The binder covers a stretch of β-strands and neighboring loops on a Streptomyces protein of peptidase inhibitor family I36. This surface mixes leucines and aromatic rings with charged side chains and exposed backbone.

Target sequence: MFRKIFVVAAAATLFGLATVPAQAASGPPSGAPCSVGSTSTICFAAYGDHIWVKDTKADGHAAVGLWVYSSDLATGHYCANATGAKGGWKDCNYNMRENVQIRFRSYSRAHADDNEHWVSGTASPLFYANTGG

Starting minibinder, 93 residues: MRRRAAEDQGEFRLKDSPLVRRFRRLLSSPGDEVFTEELREVKREFVRAYGRTRGPDPRDRRDLIDLRRYMLLVNDDQRPYFERFFEVVDRER

Modelled complex:
Amino acid sequence: MFRKIFVVAAAATLFGLATVPAQAASGPPSGAPCSVGSTSTICFAAYGDHIWVKDTKADGHAAVGLWVYSSDLATGHYCANATGAKGGWKDCNYNMRENVQIRFRSYSRAHADDNEHWVSGTASPLFYANTGG
Amino acid sequence: MRRRAAEDQGEFRLKDSPLVRRFRRLLSSPGDEVFTEELREVKREFVRAYGRTRGPDPRDRRDLIDLRRYMLLVNDDQRPYFERFFEVVDRER
Repeated sequence: MFRKIFVVAAAATLFGLATVPAQAASGPPSGAPCSVGSTSTICFAAYGDHIWVKDTKADGHAAVGLWVYSSDLATGHYCANATGAKGGWKDCNYNMRENVQIRFRSYSRAHADDNEHWVSGTASPLFYANTGG
Repeated sequence: MRRRAAEDQGEFRLKDSPLVRRFRRLLSSPGDEVFTEELREVKREFVRAYGRTRGPDPRDRRDLIDLRRYMLLVNDDQRPYFERFFEVVDRER
């Protein structure tokens, strides 16, 4: 009997389906300004208005990025990454005003039960950047 | 399994309250001895808000959280005063 040919079709399909899925979010683009803290990092990508936040210490805390327009302090913005030190980057996309200055930094926040408290001493340096125009 | 996954990204806006107005005034002024007493008053109000009951008024609590986030985004001259202040407030919880 010659109908073992089903094996050939299955083999070809398996090659195509074995391609690696993109699981982790990519990182910020090369050259994006980054503020590096002891337990977290935040970067700003002016193209597309992205804030990227990464937890860099396996301590059970979330990494939180904050930003505000330097000239308009009425509204602040946050980007929280609660996926842990192995979770990679969180990409928060915004629609920012063009050709203005923002300021940004990150910090570590205690677990969800206690997420109102930042962990003292974890704030990254305050960075300034101009949005695209 | 209580979680706030839907709030990975958001905004916070400082409400117009007497406490918030005093805080914003402090942030607009030169950080020196001239404004030290006003800062002590703000600290006392925050400690009173947290330490008076088994839990602070939810509105005051949200304002304190938003002020902490906002304070991290203002000038570096005044930040050490406010970091020490929030350490005291946190310890009083």

All structures and binding outcomes here are computer predictions, not measurements. Each trial makes one mutation in the reference, meaning the best binder so far.

## Trial 1: Position 72

Problem: Would Leu72 to Asn change how the binder holds the target?

Solution: Yes, weaker binding is predicted. In helix 4, Leu72 rests against target Leu66, Arg105, Tyr107 and Trp118. The variant cannot be placed reliably, but a small polar amide probably suits this largely hydrophobic patch poorly. Leucine stays.

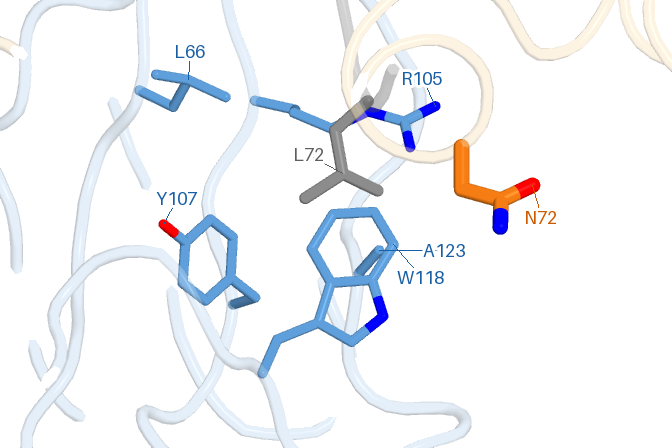
Leu72 to Asn, with the old side chain gray, the new one orange, and target Leu66, Arg105, Tyr107 and Trp118 blue. Here and below, any dashes link polar atoms that lie close in one sampled model; the text counts only contacts that most of the models share.

## Trial 2: Position 73

Problem: Might the Leu73 to Asp variant bind more poorly?

Solution: Yes, poorer binding is expected. Binder Leu73, also in helix 4, nestles against target Leu66, Trp67 and Val68. Aspartate yields no dependable pose, plausibly because burying a charge among these nonpolar residues is costly. The mutation is dropped.

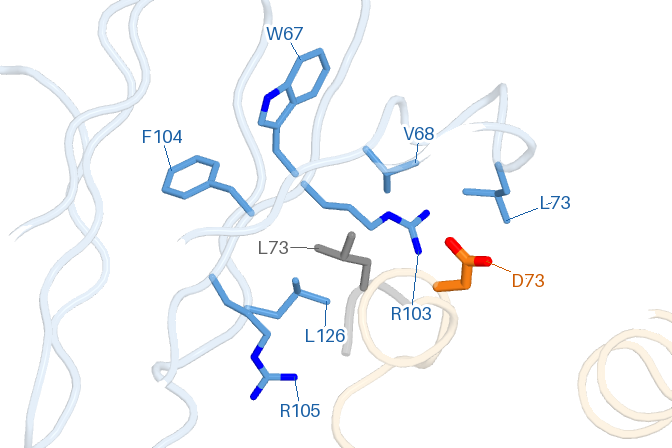
Leu73 to Asp, overlaid on the reference pose, with target Trp67, Val68 and Arg103.

## Trial 3: Position 7

Problem: Is Glu7 to Asp predicted to improve on the reference?

Solution: No, the two are roughly equal. Either acid in helix 1 only grazes target Tyr78, so shortening the side chain seems to matter little. Glu7 stays.

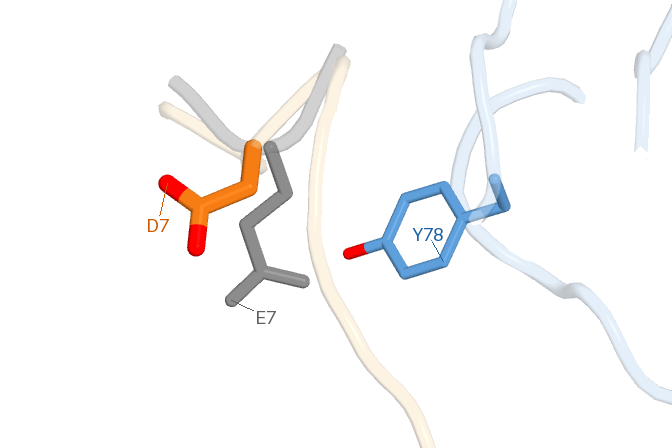
Glu7 to Asp beside target Tyr78.

## Trial 4: Position 93

Problem: Imagine the reference with only Arg93 to Lys changed. How would its affinity compare?

Solution: Predicted affinity is comparable. The binder's terminal arginine brushes target Glu116 and His117, while lysine makes no lasting contact. Hydrogen bonds from binder Arg68 and Glu87 to target Glu116 and Ser120, respectively, disappear at no evident cost. The reference stands.

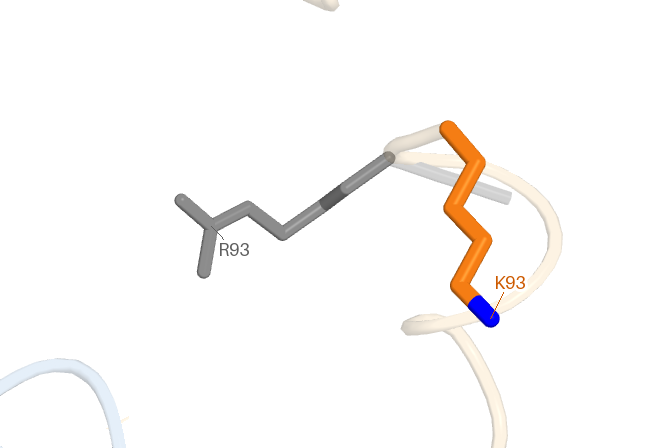
Arg93 to Lys, with the reference overlaid on the new pose and no target residue close enough to draw.

## Trial 5: Position 83

Problem: Does Glu83 to Arg make this a better binder?

Solution: No, it is predicted to be much the same. Glu83 in helix 5 leans on target Trp118, whereas arginine finds no steady partner. Binder Leu72 also loses its packing against target Arg105, and binder Glu87 its bond to target Ser120. These contacts appear dispensable, and the reference is unchanged.

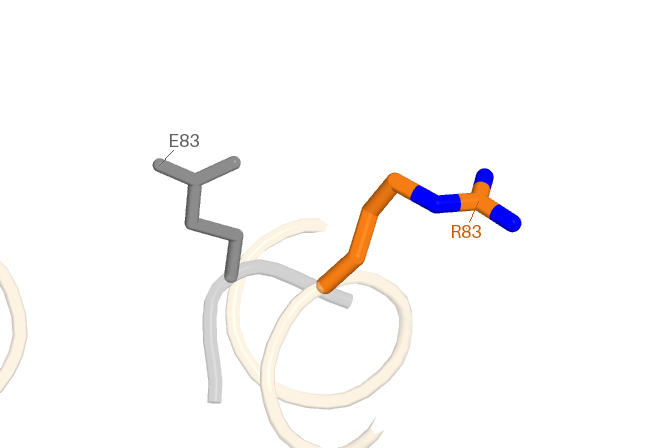
Glu83 to Arg, with the reference overlaid on the new pose and no target residue within drawing range.

## Trial 6: Position 11

Problem: Would Glu11 to Ser leave binding any different?

Solution: No, modelled binding is essentially unchanged. In strand 1, Glu11 lies against target Thr75 and His77, and serine keeps only the histidine. Binder Leu14 gains a backbone hydrogen bond with target Ala74, perhaps offsetting those lost by binder Arg68 and Tyr70. Glu11 stays.

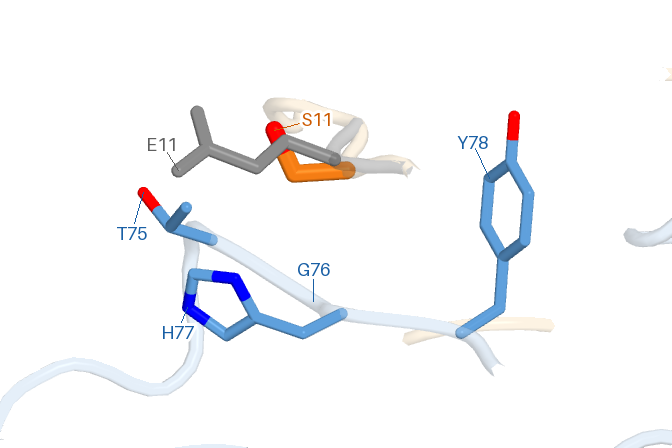
Glu11 to Ser beside target Thr75, Gly76, His77 and Tyr78.

## Trial 7: Position 20

Problem: Might Val20 to Phe be expected to weaken binding?

Solution: No, it is predicted to bind better. Neither residue, in helix 2, makes steady contact with the target, and binder Arg68 loses its hydrogen bond to the backbone of target Glu116. The contacts do not explain the gain. This variant becomes the reference.

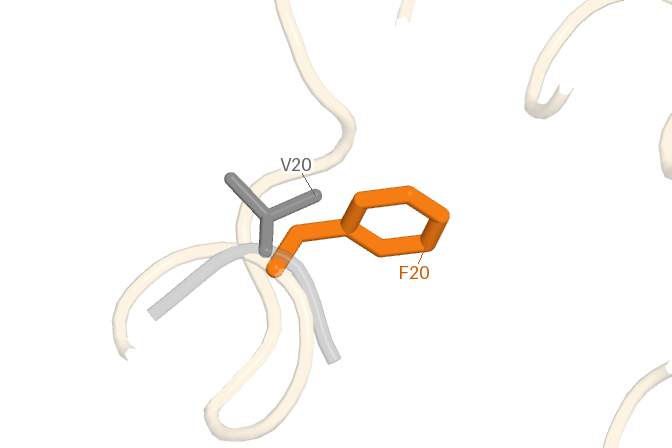
Val20 to Phe, with no target residue near enough to show.

## Trial 8: Position 12

Problem: Is Phe12 to Tyr a predicted improvement on the reference?

Solution: No, it is a step backward. Phe12 in strand 1 sits against target Leu66, Gly76 and His77. Tyrosine keeps the backbone hydrogen bond with Gly76 but lies against target Glu116 instead. The pose shifts, and despite new contacts from binder Arg13 and Leu14, helix 4 loses packing on target Tyr78 and Trp67. The added hydroxyl may fit the original site poorly. Phe12 stays.

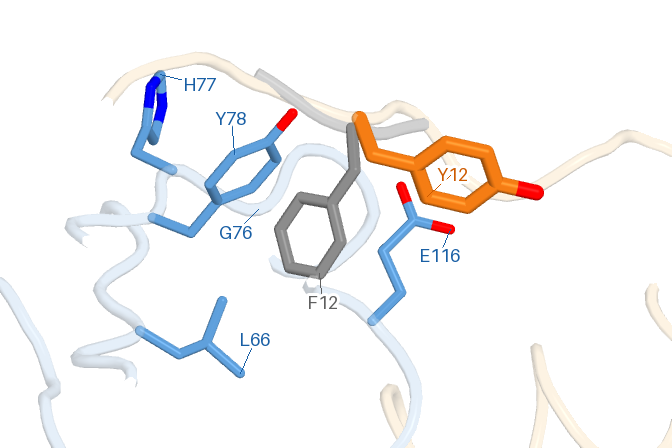
Phe12 to Tyr with target Leu66, Gly76, His77 and Glu116.

## Trial 9: Position 7

Problem: Imagine a binder differing from the reference only by Glu7 to Val. How would its affinity compare?

Solution: Computed affinity is roughly unchanged. Glutamate skims target Tyr78 and Ala80, and valine has no stable contact. Together with the aspartate result, this suggests a tolerant, peripheral position. The reference stands.

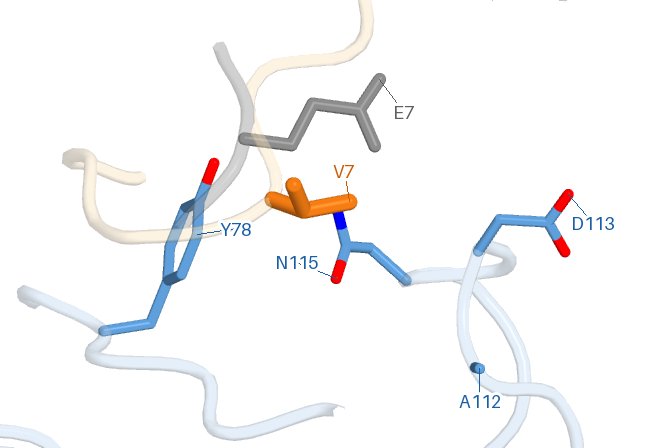
Glu7 to Val with target Tyr78, Ala112, Asp113 and Asn115.

## Trial 10: Position 12

Problem: Does Phe12 to Asp make a better binder?

Solution: No, a far worse one is predicted. The ring that meets target Leu66, Gly76 and His77 is gone, and no reliable pose emerges. A short carboxylate presumably cannot replace that nonpolar surface. Phe12 is retained.

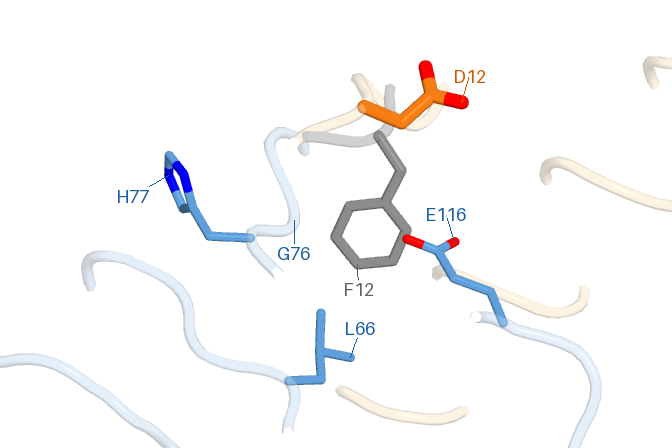
Phe12 to Asp with target Leu66, Gly76, His77 and Glu116.

## Trial 11: Position 12

Problem: Would Phe12 to Lys alter binding?

Solution: Yes, it is predicted to be far weaker. Lysine is long, flexible and charged, and the variant cannot be positioned with confidence. With both charges and tyrosine faring worse, the site by target Leu66, Gly76 and His77 appears to prefer a wholly nonpolar side chain. The reference stands.

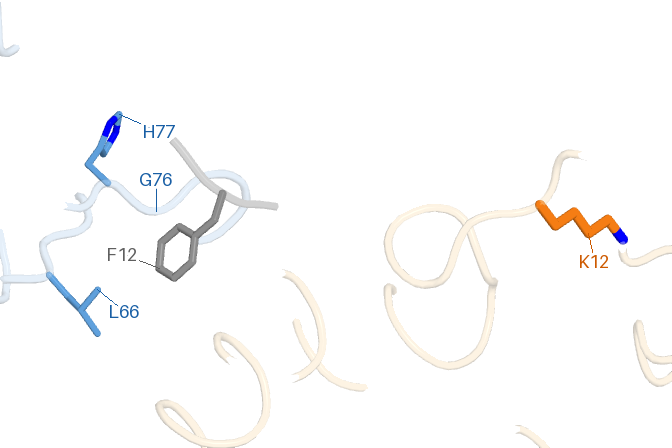
Phe12 to Lys, overlaid on the reference pose, with target Leu66, Gly76 and His77.

## Trial 12: Position 68

Problem: Might the Arg68 to Gly variant bind more poorly?

Solution: Yes, poorer binding is expected. Arg68 in helix 4 lies against target Trp118, which glycine hardly reaches, although binder Phe86 gains contact with that ring. Lost side-chain packing and glycine's tendency to loosen helices could both contribute. The mutation is dropped.

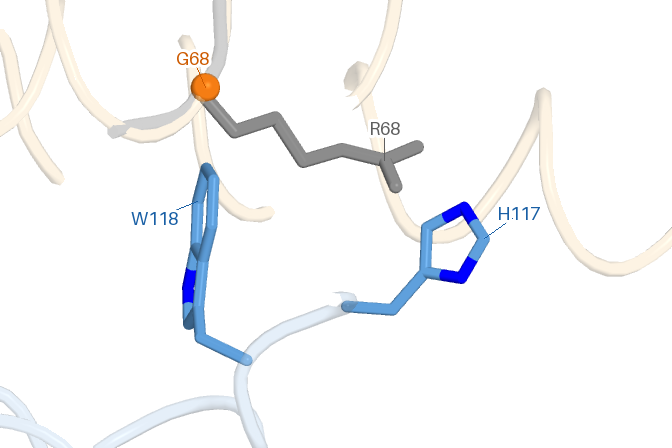
Arg68 to Gly beside target His117 and Trp118.

## Trial 13: Position 61

Problem: Is Arg61 to Asp predicted to improve on the reference?

Solution: No, they are about level. Arg61 in helix 4 touches target Asn115 in the reference, while aspartate has no consistent contact. Neither that contact nor the positive charge seems essential. The reference is unchanged.

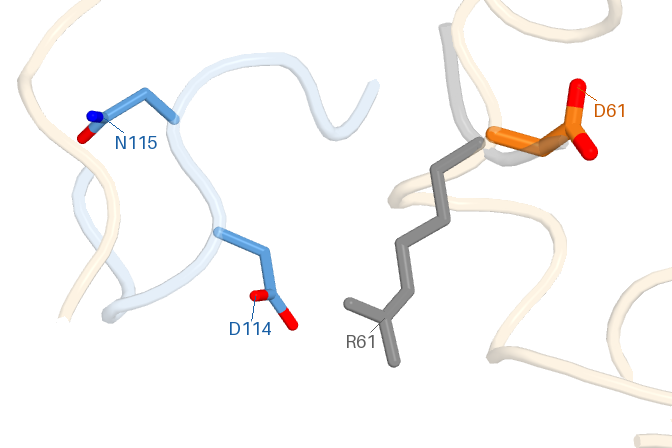
Arg61 to Asp near target Asp114 and Asn115.

## Trial 14: Position 69

Problem: Suppose the only mutation is Arg69 to Trp. How would affinity compare?

Solution: Predicted affinity is lower than the reference's. Arg69 in helix 4 contacts target Leu66 and Tyr78. Tryptophan keeps Leu66 and trades Tyr78 for target Tyr107, Asn115 and Glu116. Other contacts form too, but binder Phe12 loses target His77 and binder Leu73 loses target Trp67. The bulky ring may gain its contacts at its neighbors' expense. Arg69 stays.

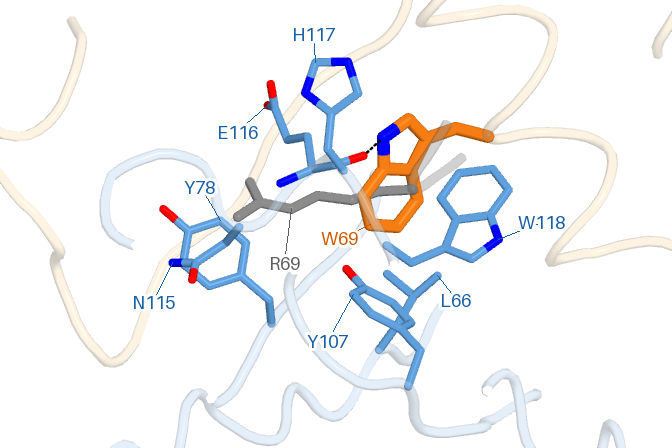
Arg69 to Trp with target Leu66, Tyr78, Tyr107, Asn115 and Glu116.

## Trial 15: Position 68

Problem: Does Arg68 to Phe make this a better binder?

Solution: Yes, a far better one is predicted. Arginine rests on target Trp118 alone, while phenylalanine also engages target Tyr107. Binder Ile65 now reaches Trp118, binder Leu72 trades Trp118 for target Ala123, and binder Val74 meets target Leu73. Across glycine, arginine and phenylalanine, more nonpolar surface seems to suit these aromatic partners. This variant becomes the reference.

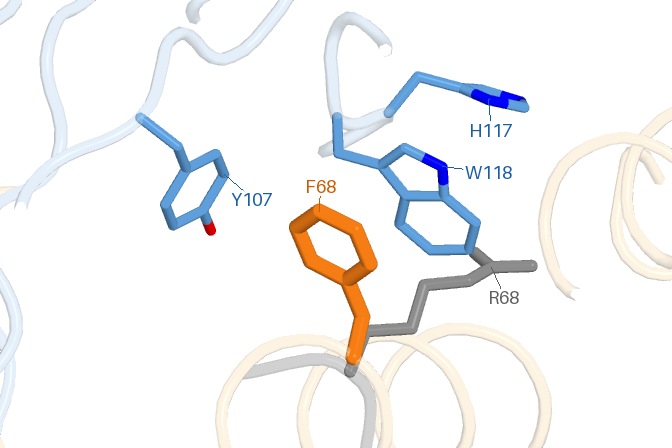
Arg68 to Phe with target Tyr107, His117 and Trp118.

## Trial 16: Position 72

Problem: Would the Leu72 to Gln variant bind any differently from the reference?

Solution: Yes, far more weakly, by prediction. Glutamine keeps the contact with target Leu66 and the backbone hydrogen bond to target Arg105, but loses leucine's packing against Arg105, Tyr107 and Ala123. As with asparagine, a polar amide seems a poor substitute for a branched hydrocarbon. Leu72 stays.

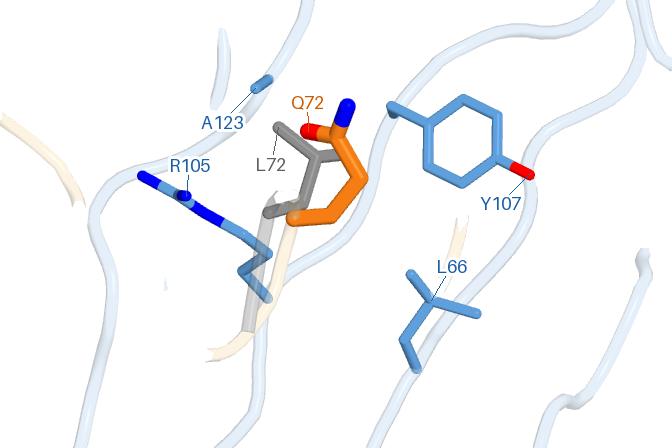
Leu72 to Gln with target Leu66, Arg105, Tyr107 and Ala123.

## Trial 17: Position 9

Problem: Might Gln9 to Val be expected to weaken binding?

Solution: Yes, far poorer binding is expected. Both residues, in strand 1, touch target Cys92 and Tyr94, but valine lacks glutamine's hydrogen bond to the backbone of target Asn93. The pose shifts, and although new contacts form, binder Asp8, Phe12 and Ile65 lose packing on target Lys90, His77 and Glu116, respectively. The amide may help hold the strand in place. Gln9 stays.

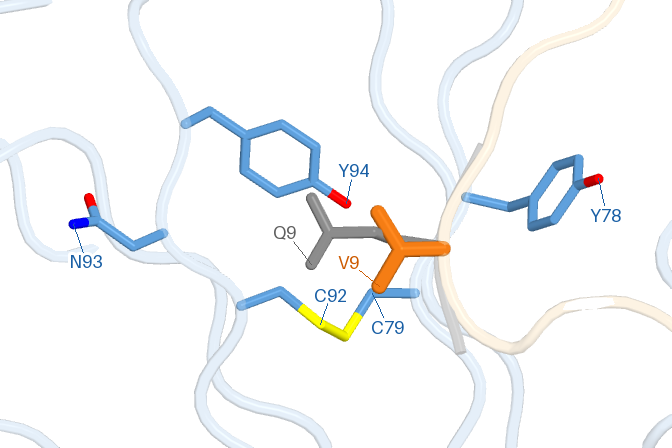
Gln9 to Val with target Cys92, Asn93 and Tyr94.

## Trial 18: Position 75

Problem: Is Asn75 to Pro predicted to be an improvement?

Solution: No, it is a large step backward. In the loop after helix 4, Asn75 only brushes target Arg105, whereas proline presses against target Arg103. Despite gains elsewhere, binder Val74 loses target Leu73, and binder Asp90 loses its hydrogen bond and packing with target His117. Proline's constrained backbone may disturb the placement of helices 4 and 5. Asn75 stays.

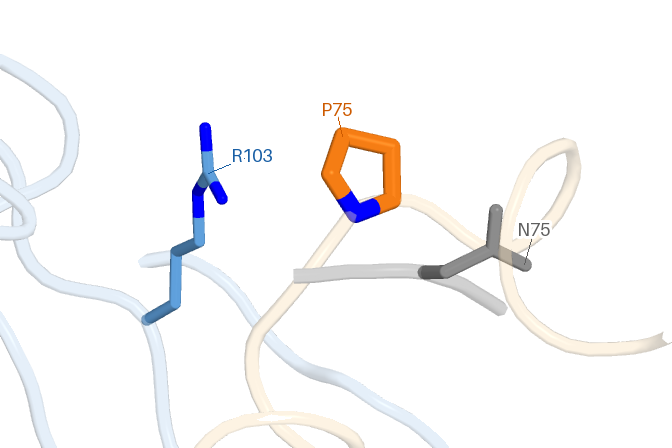
Asn75 to Pro beside target Arg103.

## What the target wants

The best design comes from trial 15. It carries Val20 to Phe and Arg68 to Phe, and is predicted to bind far better than the start, with a confidently modelled interface.

Final sequence: MRRRAAEDQGEFRLKDSPLFRRFRRLLSSPGDEVFTEELREVKREFVRAYGRTRGPDPRDRRDLIDLFRYMLLVNDDQRPYFERFFEVVDRER

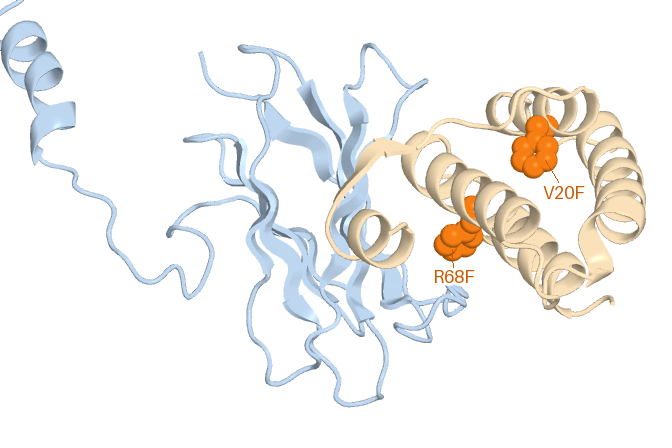
The final complex, with the target pale blue, the binder pale orange, and the side chains from Val20 to Phe and Arg68 to Phe as orange spheres.

The predictions favor a hydrophobic face on binder helix 4: an aromatic ring at 68 against target Tyr107 and Trp118, and leucines at 72 and 73 around target Leu66. They also favor a binder strand and adjoining loop whose backbone pairs with target Gly76, Tyr78 and Ala80, with a hydrogen-bonding glutamine at binder position 9 and a nonpolar ring at 12. Binder Phe20 is favored too, for reasons the contacts leave open.

Binder positions 7, 11, 61, 83 and 93 tolerate the mutations tried, without gain. The predictions argue against polar replacements at binder positions 12, 72 and 73, valine at 9, glycine at 68, tryptophan at 69 and proline at 75.